Scientist: A glutamate sits on a helix in our site on TsgA13, a putative ABC transporter glucose-binding protein from Haloferax volcanii.

The target is: TGGDTGDTDDTEASETTASEGTTSGTTTGDVETTDGGGPSEGETVNAAWVYISEIGDLGWSWAHDQARQAVDEQYDWLETEYTEAVAPSDSERVFEQYAQGDVDVIFGTTFGYQDPMYAVAEDYPDTVFEHATGYRTRENMGRYMGRIYEPRYLAGQATGMVTENNTIGYVAAFPIPEVVRSINAMALGARSVNPEATFKVRWVNAWFDPPTAREAANALIDEGCDVIAQEQDSPAAVRAASDAGVWTSGYNAPMGQFGGENYLISPIWDWTEFYGPTLESLHEGSWEADAFWGGMETGVPMLDEWGPNVSQEVKDQVAATEEQILNDELDVWAGSAFEGESDEFLFQEMSSFVEGVEGEVPS

The starting nanobody is: EVQLVESGGGLVQPGGSLRLSCAASGFIFRTYRMYWVRQAPGKGLEWVSEISTYGKLTKYADSVEGRFTISRDNAKNTLYLQMNSLRPEDTAVYYCAKGKTWWQWGSGDFDHRGQGTLVTVSS

This is the structural model for those sequences.
């Protein structure tokens, strides 16, 4: 999951298929004169976001809040609010407070909110719930996540093309399927263009710990890594690589300002491409619970801007591969041990490294 | 270098339709909001429509809403404007314009535009 606390996915998770039957704000034929298309004038949608961390972290919560701000500016019929730094243990109370009020939709942005939100959604069937990173749904509770491993693969190609030592460092958070999936995708990308590329991984065991992330980056550089990638909710590893004159790729947020002359490109999130259509469907009365799992074709997982010294050859290679991903002509996992695995497996079960990643995933 | 090349303009009778295209290059097209703007003879630039990076959000000037449809094809680096039910007051040079990325908020709506394509709606 993308929260900034240790909200590691449970090892046993079955996807719950949403039942299509709750039509919040939709005309159903029981109302005299239905205007269930959400008339354009006078109707406000009240939306609330619940974040695991502070919105200034330049990480997961920051990315969601940038999208909240964008949709708030976009739609004059929308009122938004948020509560930040909500631990999972406090989240049920927060969801209940919003559901008891005038809030039409509640976005819970981390995995640890799953069971609290699932419970509250049962008690407040007229409120819509949307849960990022989860696997449970209700008629009034959808879920959403993006296939960040797709832009990870692309950034991986860039790392493989620029490394001279054939050794790429990865400053990682936790040894959970989400992180293992990202490491593997980046390694497969690098090795698709440079079969000699290898990855060294250091585990911070936190989503946000700038001093430890910096130390990990420096240790990887000392071990011969001439490219540093990272999966952290801060730019610390990118800054460390920049200070050392080493190529670098960030995560979550655009990090060009921190990578300077050595910046490659970063996998990032644009949640406006999910929140916009979702909020419009609520305004129009057509929202239905869904299990959004969007790749780069949706615009939600994406790449930011190239760094200033990245060659045209690298840009052209990545663009060609991106086109294949967008046209559904490339399976990131093809030829690997994970070829043919279900989305559930990719989401919940991946616990080993692909070829080219040194060592084993800690247990 | 950013390049935006519009095409598809021409002479059309009132009530007719045209489809404008804009070929983009020199930047990562998919990371930028895009705009159509127009300039009628003797007038200033008028904002017509905007589209988000992957097209999930669109917005139109009141004068064209319901008649014009903005779209984009990120695989082809191309922006489109389908103009239906054209009126004489739609006569203008239409410009494709490159916006900022979704995370770079500011008062400026776009930072580059093309040379334009002329649409004349006349009997």
């Amino acid at each position: 999951t993308g929260g900034d606390t240790g909200d590691t996915d449970d090892t046993e998770a079955s996807e719950t298929t949403a039942s299509e039957g709750t039509t919040s704000g939709t005309t159903t034929g029981d109302v005299e004169t239905t205007d269930g298309g959400g008339p354009s004038e006078g109707e406000t949608v009240n939306a609330a976001w619940v974040y695991i961390s502070e919105i200034g972290d330049l990480g997961w919560s920051w990315a969601h809040d940038q999208a909240r701000q964008a949709v708030d500016e976009q739609y004059d019929w929308l009122e938004t609010e948020y509560t930040e730094a909500v631990a999972p243990s406090d989240s049920e109370r927060v969801f209940e407070q919003y559901a008891q009020g005038d809030v039409d939709v509640i976005f819970g942005t981390t995995f640890g909110y799953q069971d609290p939100m699932y419970a509250v959604a049962e008690d407040y069937p007229d409120t819509v719930f949307e849960h990022a990173t989860g696997y449970r749904t209700r008629e009034n509770m959808g879920r959403y996540m993006g296939r960040i491993y797709e832009p990870r693969y692309l950034a991986g190609q860039a790392t493989g093309m620029v490394t001279e030592n054939n050794t790429i460092g990865y400053v990682a958070a936790f040894p959970i399927p989400e992180v293992v999936r990202s490491i593997n995708a980046m390694a497969l990308g690098a090795r698709s263009v440079n079969p000699e590329a290898t990855f060294k991984v250091r585990w911070v065991n936190a989503w946000f710990d700038p001093p430890t992330a910096r130390e990990a980056a420096n240790a990887l550089i000392d071990e011969g890594c001439d490219v540093i990638a990272q999966e952290q909710d801060s730019p610390a590893a990118v800054r460390a690589a920049s200070d050392a004159g080493v190529w670098t790729s960030g995560y979550n947020a655009p990090m060009g300002q921190f990578g300077g002359e050595n910046y490659l490109i970063s996998p990032i999130w644009d949640w406006t491409e999910f929140y916009g259509p979702t909020l419009e469907s609520l305004h129009e009365g057509s929202w239905e619970a869904d299990a959004f799992w969007g790749g780069m074709e949706t615009g939600v997982p994406m790449l930011d801007e190239w760094g200033p010294n990245v060659s045209q050859e690298v840009k052209d290679q990545v663009a060609a591969t991106e086109e294949q991903i967008l046209n559904d002509e490339l399976d990131v996992w093809a030829g690997s041990a994970f070829e043919g695995e279900s989305d559930e497996f990719l989401f919940q079960e991946m616990s080993s490294f692909v070829e080219g990643v040194e060592g084993e995933v800690p247990s | 270098e950013v390049q935006l090349v519009e095409s598809g303009g021409g002479l059309v009778q009132p009530g007719g339709s045209l489809r404008l295209s804009c070929a983009a290059s020199g930047f990562i097209f998919r990371t930028y909001r895009m705009y159509w703007v127009r300039q009628a003879p003797g007038k200033g630039l008028e904002w017509v429509s905007e589209i988000s990076t992957y097209g999930k959000l669109t917005k139109y000037a009141d004068s064209v809403e319901g008649r014009f449809t903005i779209s984009r094809d990120n695989a082809k680096n191309t922006l489109y404007l389908q103009m239906n039910s054209l009126r004489p007051e739609d006569t203008a040079v239409y410009y494709c314009a490159k916006g900022k990325t979704w995370w770079q908020w500011g008062s400026g709506d776009f930072d580059h535009r093309g040379q334009g394509t002329l649409v004349t709606v006349s009997s």

Colleague: That is target E273, numbering each chain sequentially rather than by antibody convention. Every structure and binding effect we discuss is computed, not measured.

Scientist: What does R to F at position 30, in the binder's CDR1, do?

Colleague: It makes binding less likely, by the model. Neither version has a reliable pose, so contacts cannot explain why. The start remains the working design.

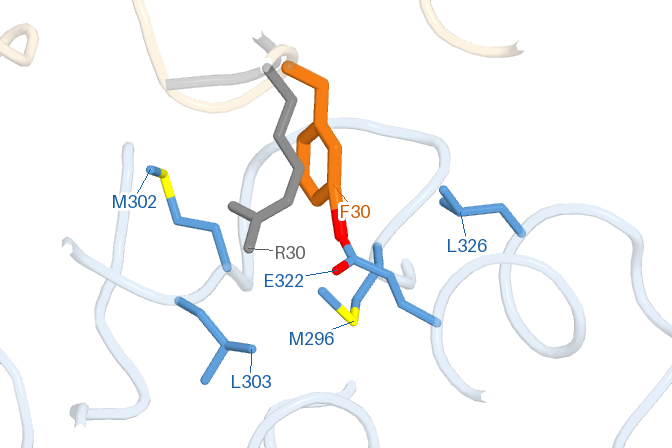
R to F at position 30, with the old side chain gray, the new orange, and target residues including M296, E322 and L326 blue. Dashes in these pictures mark polar contacts in a single prediction; some don't hold up in repeat predictions, and the text doesn't count them.

Scientist: And T to R at position 53, in CDR2?

Colleague: By the model, this candidate is also less likely to bind. Its placement is still too uncertain to interpret, and T53 stays.

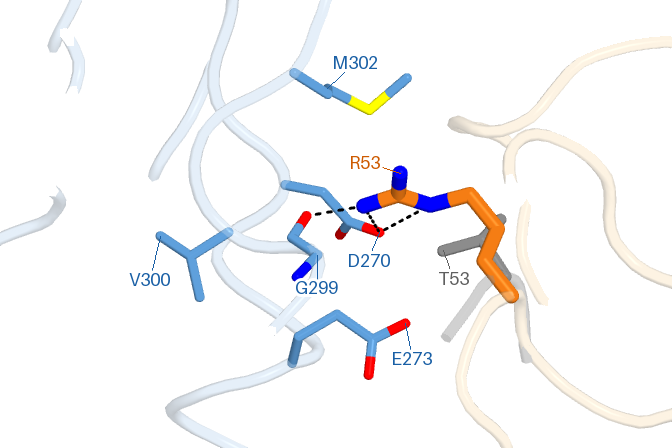
T to R at position 53, with target D270, E273 and M302.

Scientist: What about Y to G at position 54, in CDR2, together with W to Y at position 103, in CDR3?

Colleague: The pair is far more likely to bind, by the model, and both mutations enter the working design. A definite pose emerges: the backbone of G54 hydrogen-bonds to target E273, while Y103 rests against target W62 and Q66 on another helix. This candidate alone cannot divide the credit.

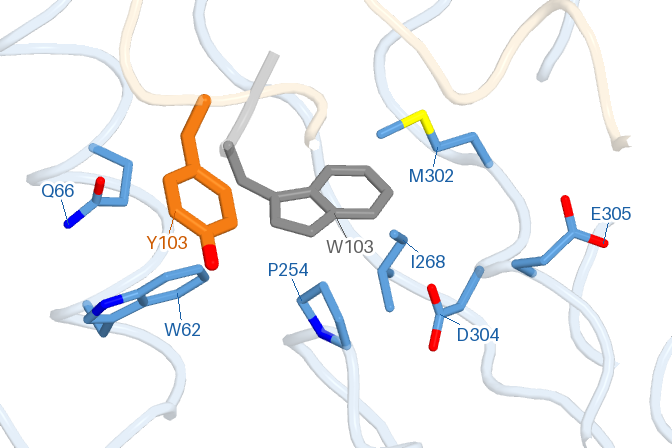
W to Y at position 103, with target W62, Q66 and P254.

Scientist: Suppose we reverse just one, with Y to W at position 103?

Colleague: Predicted binding becomes far less likely. Where tyrosine meets target W62 and Q66, tryptophan leaves no dependable pose, perhaps because its double ring fits poorly. So Y103 matters even with G54 present, and we keep it.

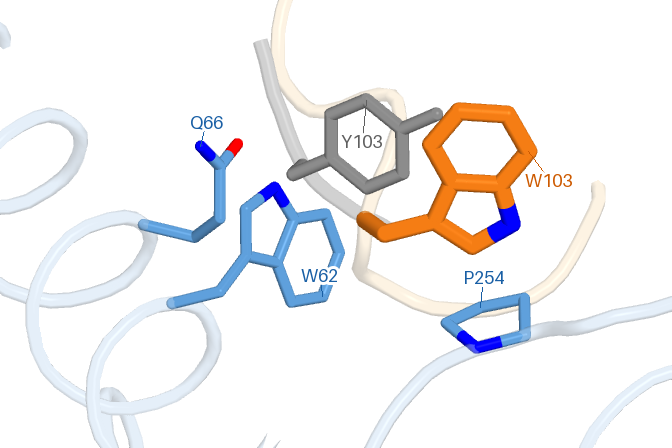
Y to W at position 103, with target W62, Q66 and P254.

Scientist: How does K to R at position 56, in CDR2, fare?

Colleague: The model finds it far less likely to bind. K56 forms a salt bridge and a backbone hydrogen bond with target E273, touches target P277 and bonds to the backbone of target T298. Arginine keeps the charge, yet the pose becomes uncertain, suggesting that positive charge is not enough. The mutation is dropped.

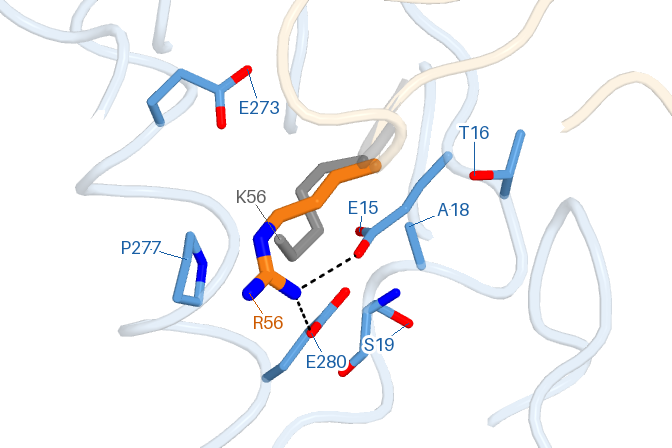
K to R at position 56, with the old binder laid onto the new pose and target E273, P277 and E280 drawn.

Scientist: And G to Y at position 54 with Y to E at position 103?

Colleague: Far less likely to bind, by the model, so neither is kept. The arrangement with G54 at target E273 and Y103 at target W62 and Q66 gives way to an unreliable one. Losing the aromatic ring at 103 may hurt, but the effects are not separated.

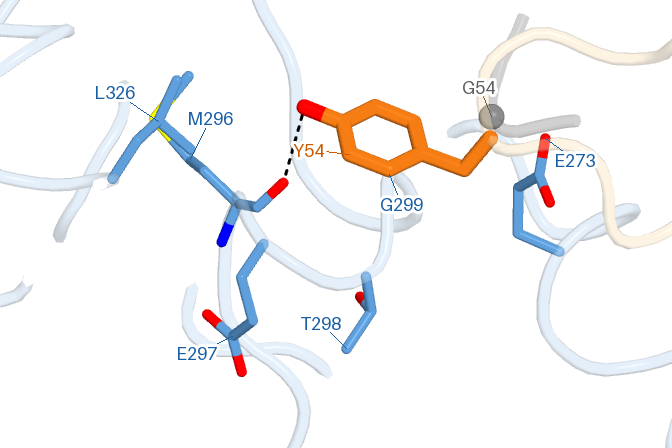
G to Y at position 54, with target E273, T298 and G299.

Scientist: What happens with K to S at position 56?

Colleague: Binding is more likely, by the model, and S56 joins the working design. Serine gives up the salt bridge and the bond to target T298, but still contacts target E273 and P277, hydrogen-bonding to E273 and the backbone of target T272. As the pose shifts, binder T53 gains hydrogen bonds to E273 and binder L57 reaches target Y75. The small hydroxyl side chain may let CDR2 settle against this helix.

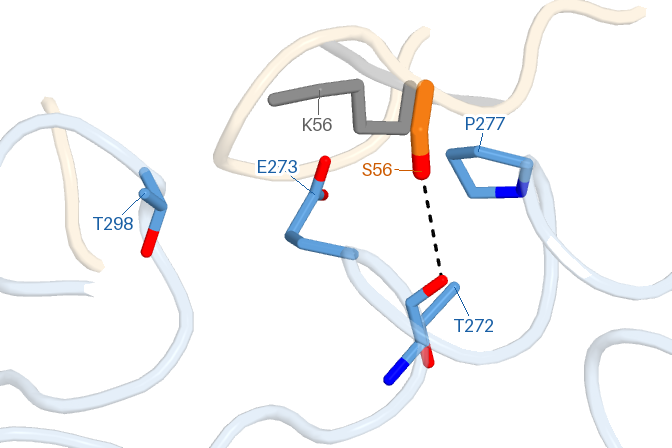
K to S at position 56, with target T272, E273, P277 and T298.

Scientist: Then G to H at position 54?

Colleague: The model rates it about as likely to bind, so G54 stays. Histidine preserves the backbone bond to target E273 and adds packing against E273, T298 and G299. The binder moves, and its R30 gains a salt bridge with target E323. There seems to be room for a ring, but the added contacts bring no clear benefit.

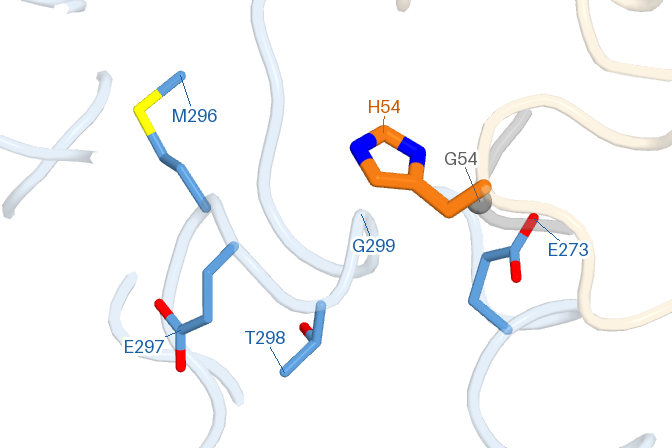
G to H at position 54, with target E273, T298 and G299.

Scientist: What about S to N at position 56?

Colleague: That candidate is far less likely to bind, by the model, and is set aside. Asparagine still meets target E273 and P277 but lacks serine's bond to the target T272 backbone. Despite new contacts elsewhere in the shifted pose, binder Y32 loses its hydrogen bond to target E305, and binder L57 leaves target Y75. The amide may seat the loop less well.

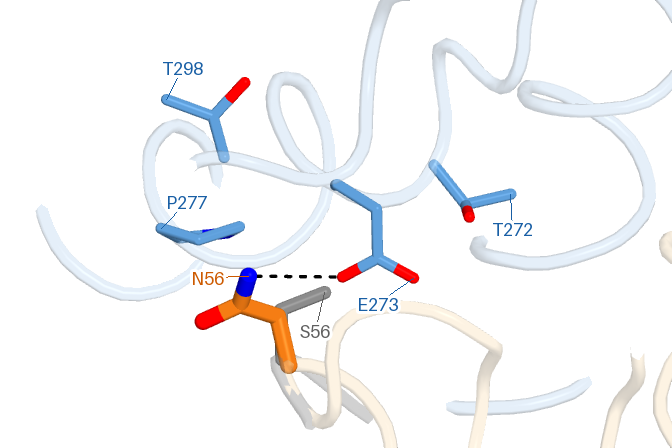
S to N at position 56, with target T272, E273 and P277.

Scientist: In CDR1, how does T to M at position 31 do?

Colleague: It makes binding far less likely in the model, and is not kept. Threonine hydrogen-bonds to the backbone of target L303, in a strand. Methionine has no hydroxyl and lies against target D304 and E305 instead. The binder shifts, and its I28 loses hold of target E305 and W306, so the longer side chain probably displaces CDR1.

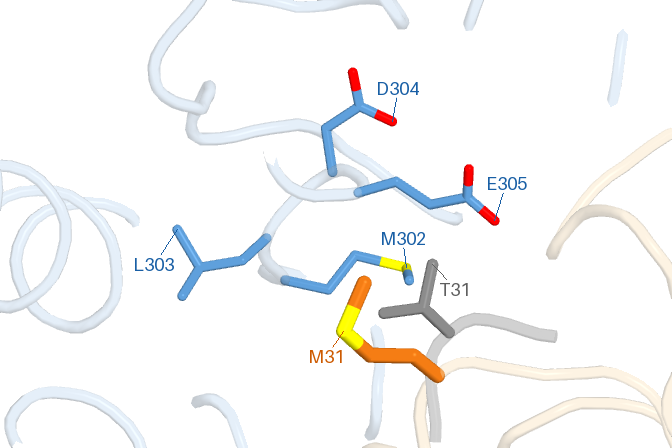
T to M at position 31, with target L303, D304 and E305.

Scientist: And T to S at position 31?

Colleague: By the model, this one is more likely to bind, and it becomes the working design. Serine retains the bond to the target L303 backbone, and a change in pose brings binder R30 against target L326. Shedding the methyl group while keeping the hydroxyl may ease the fit.

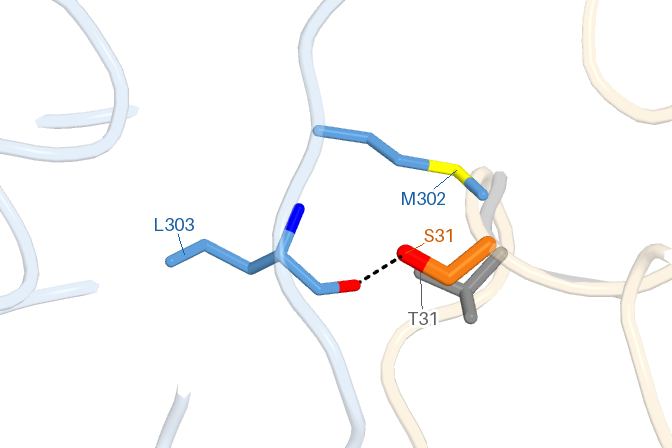
T to S at position 31, with target M302 and L303.

Scientist: What does I to M at position 28, in the same loop, do?

Colleague: Predicted binding is about as likely as before, so I28 remains. Both residues touch target E305 and W306 and bond to E305 through their backbone. Methionine also reaches target I265 and L303, but packing is lost between binder Y32 and target E305, and between binder L57 and target Q74. The gains and losses may cancel.

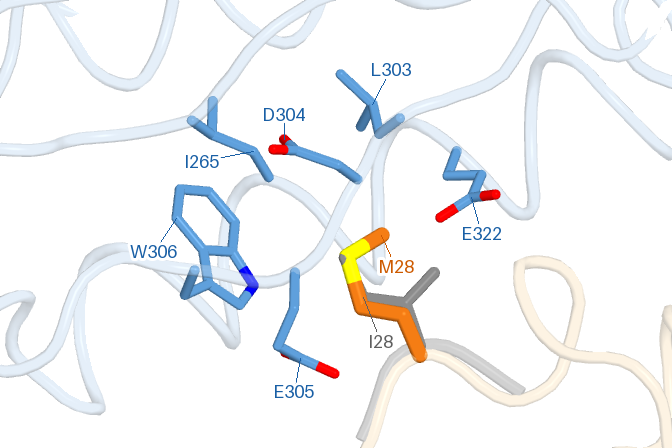
I to M at position 28, with target I265, L303, E305 and W306.

Scientist: How about K to E at position 59, in CDR2, plus Y to F at position 103?

Colleague: Together they leave the nanobody far less likely to bind, by the model, with no trustworthy pose, and neither carries forward. K59 forms a salt bridge with target E73, which glutamate could repel. Phenylalanine removes the hydroxyl from the ring lying against target W62 and Q66. Either mutation, or both, could be responsible.

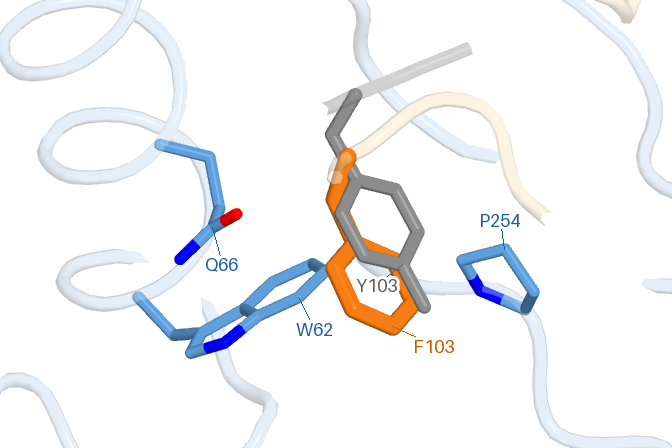
Y to F at position 103, with target W62, Q66 and P254.

Scientist: And S to Q at position 56?

Colleague: Less likely to bind, the model says, so S56 stays. Glutamine keeps the backbone bond to target E273 and the packing against E273 and P277, but loses serine's side-chain hydrogen bonds. Binder L57 also parts from target Y75 and T272. Size alone cannot explain this position, since the shorter asparagine costs more.

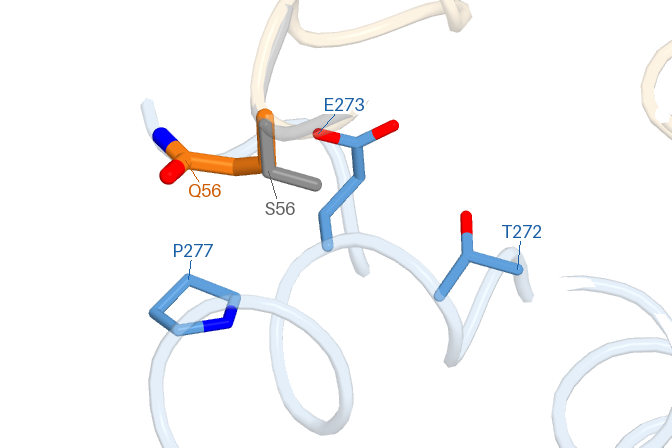
S to Q at position 56, with target T272, E273 and P277.

Scientist: Which design comes out best overall?

Colleague: The working design carrying S31, G54, S56 and Y103, which the model finds far more likely to bind than the start, with a confidently predicted interface.

Its sequence is: EVQLVESGGGLVQPGGSLRLSCAASGFIFRSYRMYWVRQAPGKGLEWVSEISTGGSLTKYADSVEGRFTISRDNAKNTLYLQMNSLRPEDTAVYYCAKGKTWYQWGSGDFDHRGQGTLVTVSS

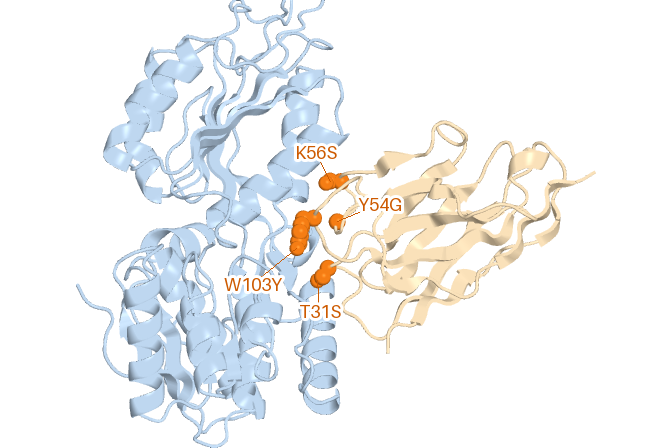
The whole final complex, with the target pale blue, the binder pale orange and side chains that differ from the start as orange spheres.

Scientist: So what does this target want from a binder?

Colleague: The predictions favor surrounding target E273 with hydrogen bonds from binder S52, T53, G54 and S56. Serine does best at 56, perhaps because it also bonds to the target T272 backbone, while 54 accepts glycine or histidine. In CDR1 they favor a small hydroxyl at 31, facing target L303, and isoleucine or methionine at 28, beside target W306.

In CDR3 they favor tyrosine at 103, which joins binder W102 against target W62 and Q66. Binder L57 and W105 cover target A70 and Q74, while binder R30 and K59 pair with target E322 and E73, respectively.

The predictions argue against phenylalanine at 30, methionine at 31, arginine at 53, amides or long basic side chains at 56, and tryptophan at 103. Tyrosine at 54, glutamate at 59, and glutamate or phenylalanine at 103 are suspect only from paired mutations. Extra contacts alone do not make predicted binding more likely.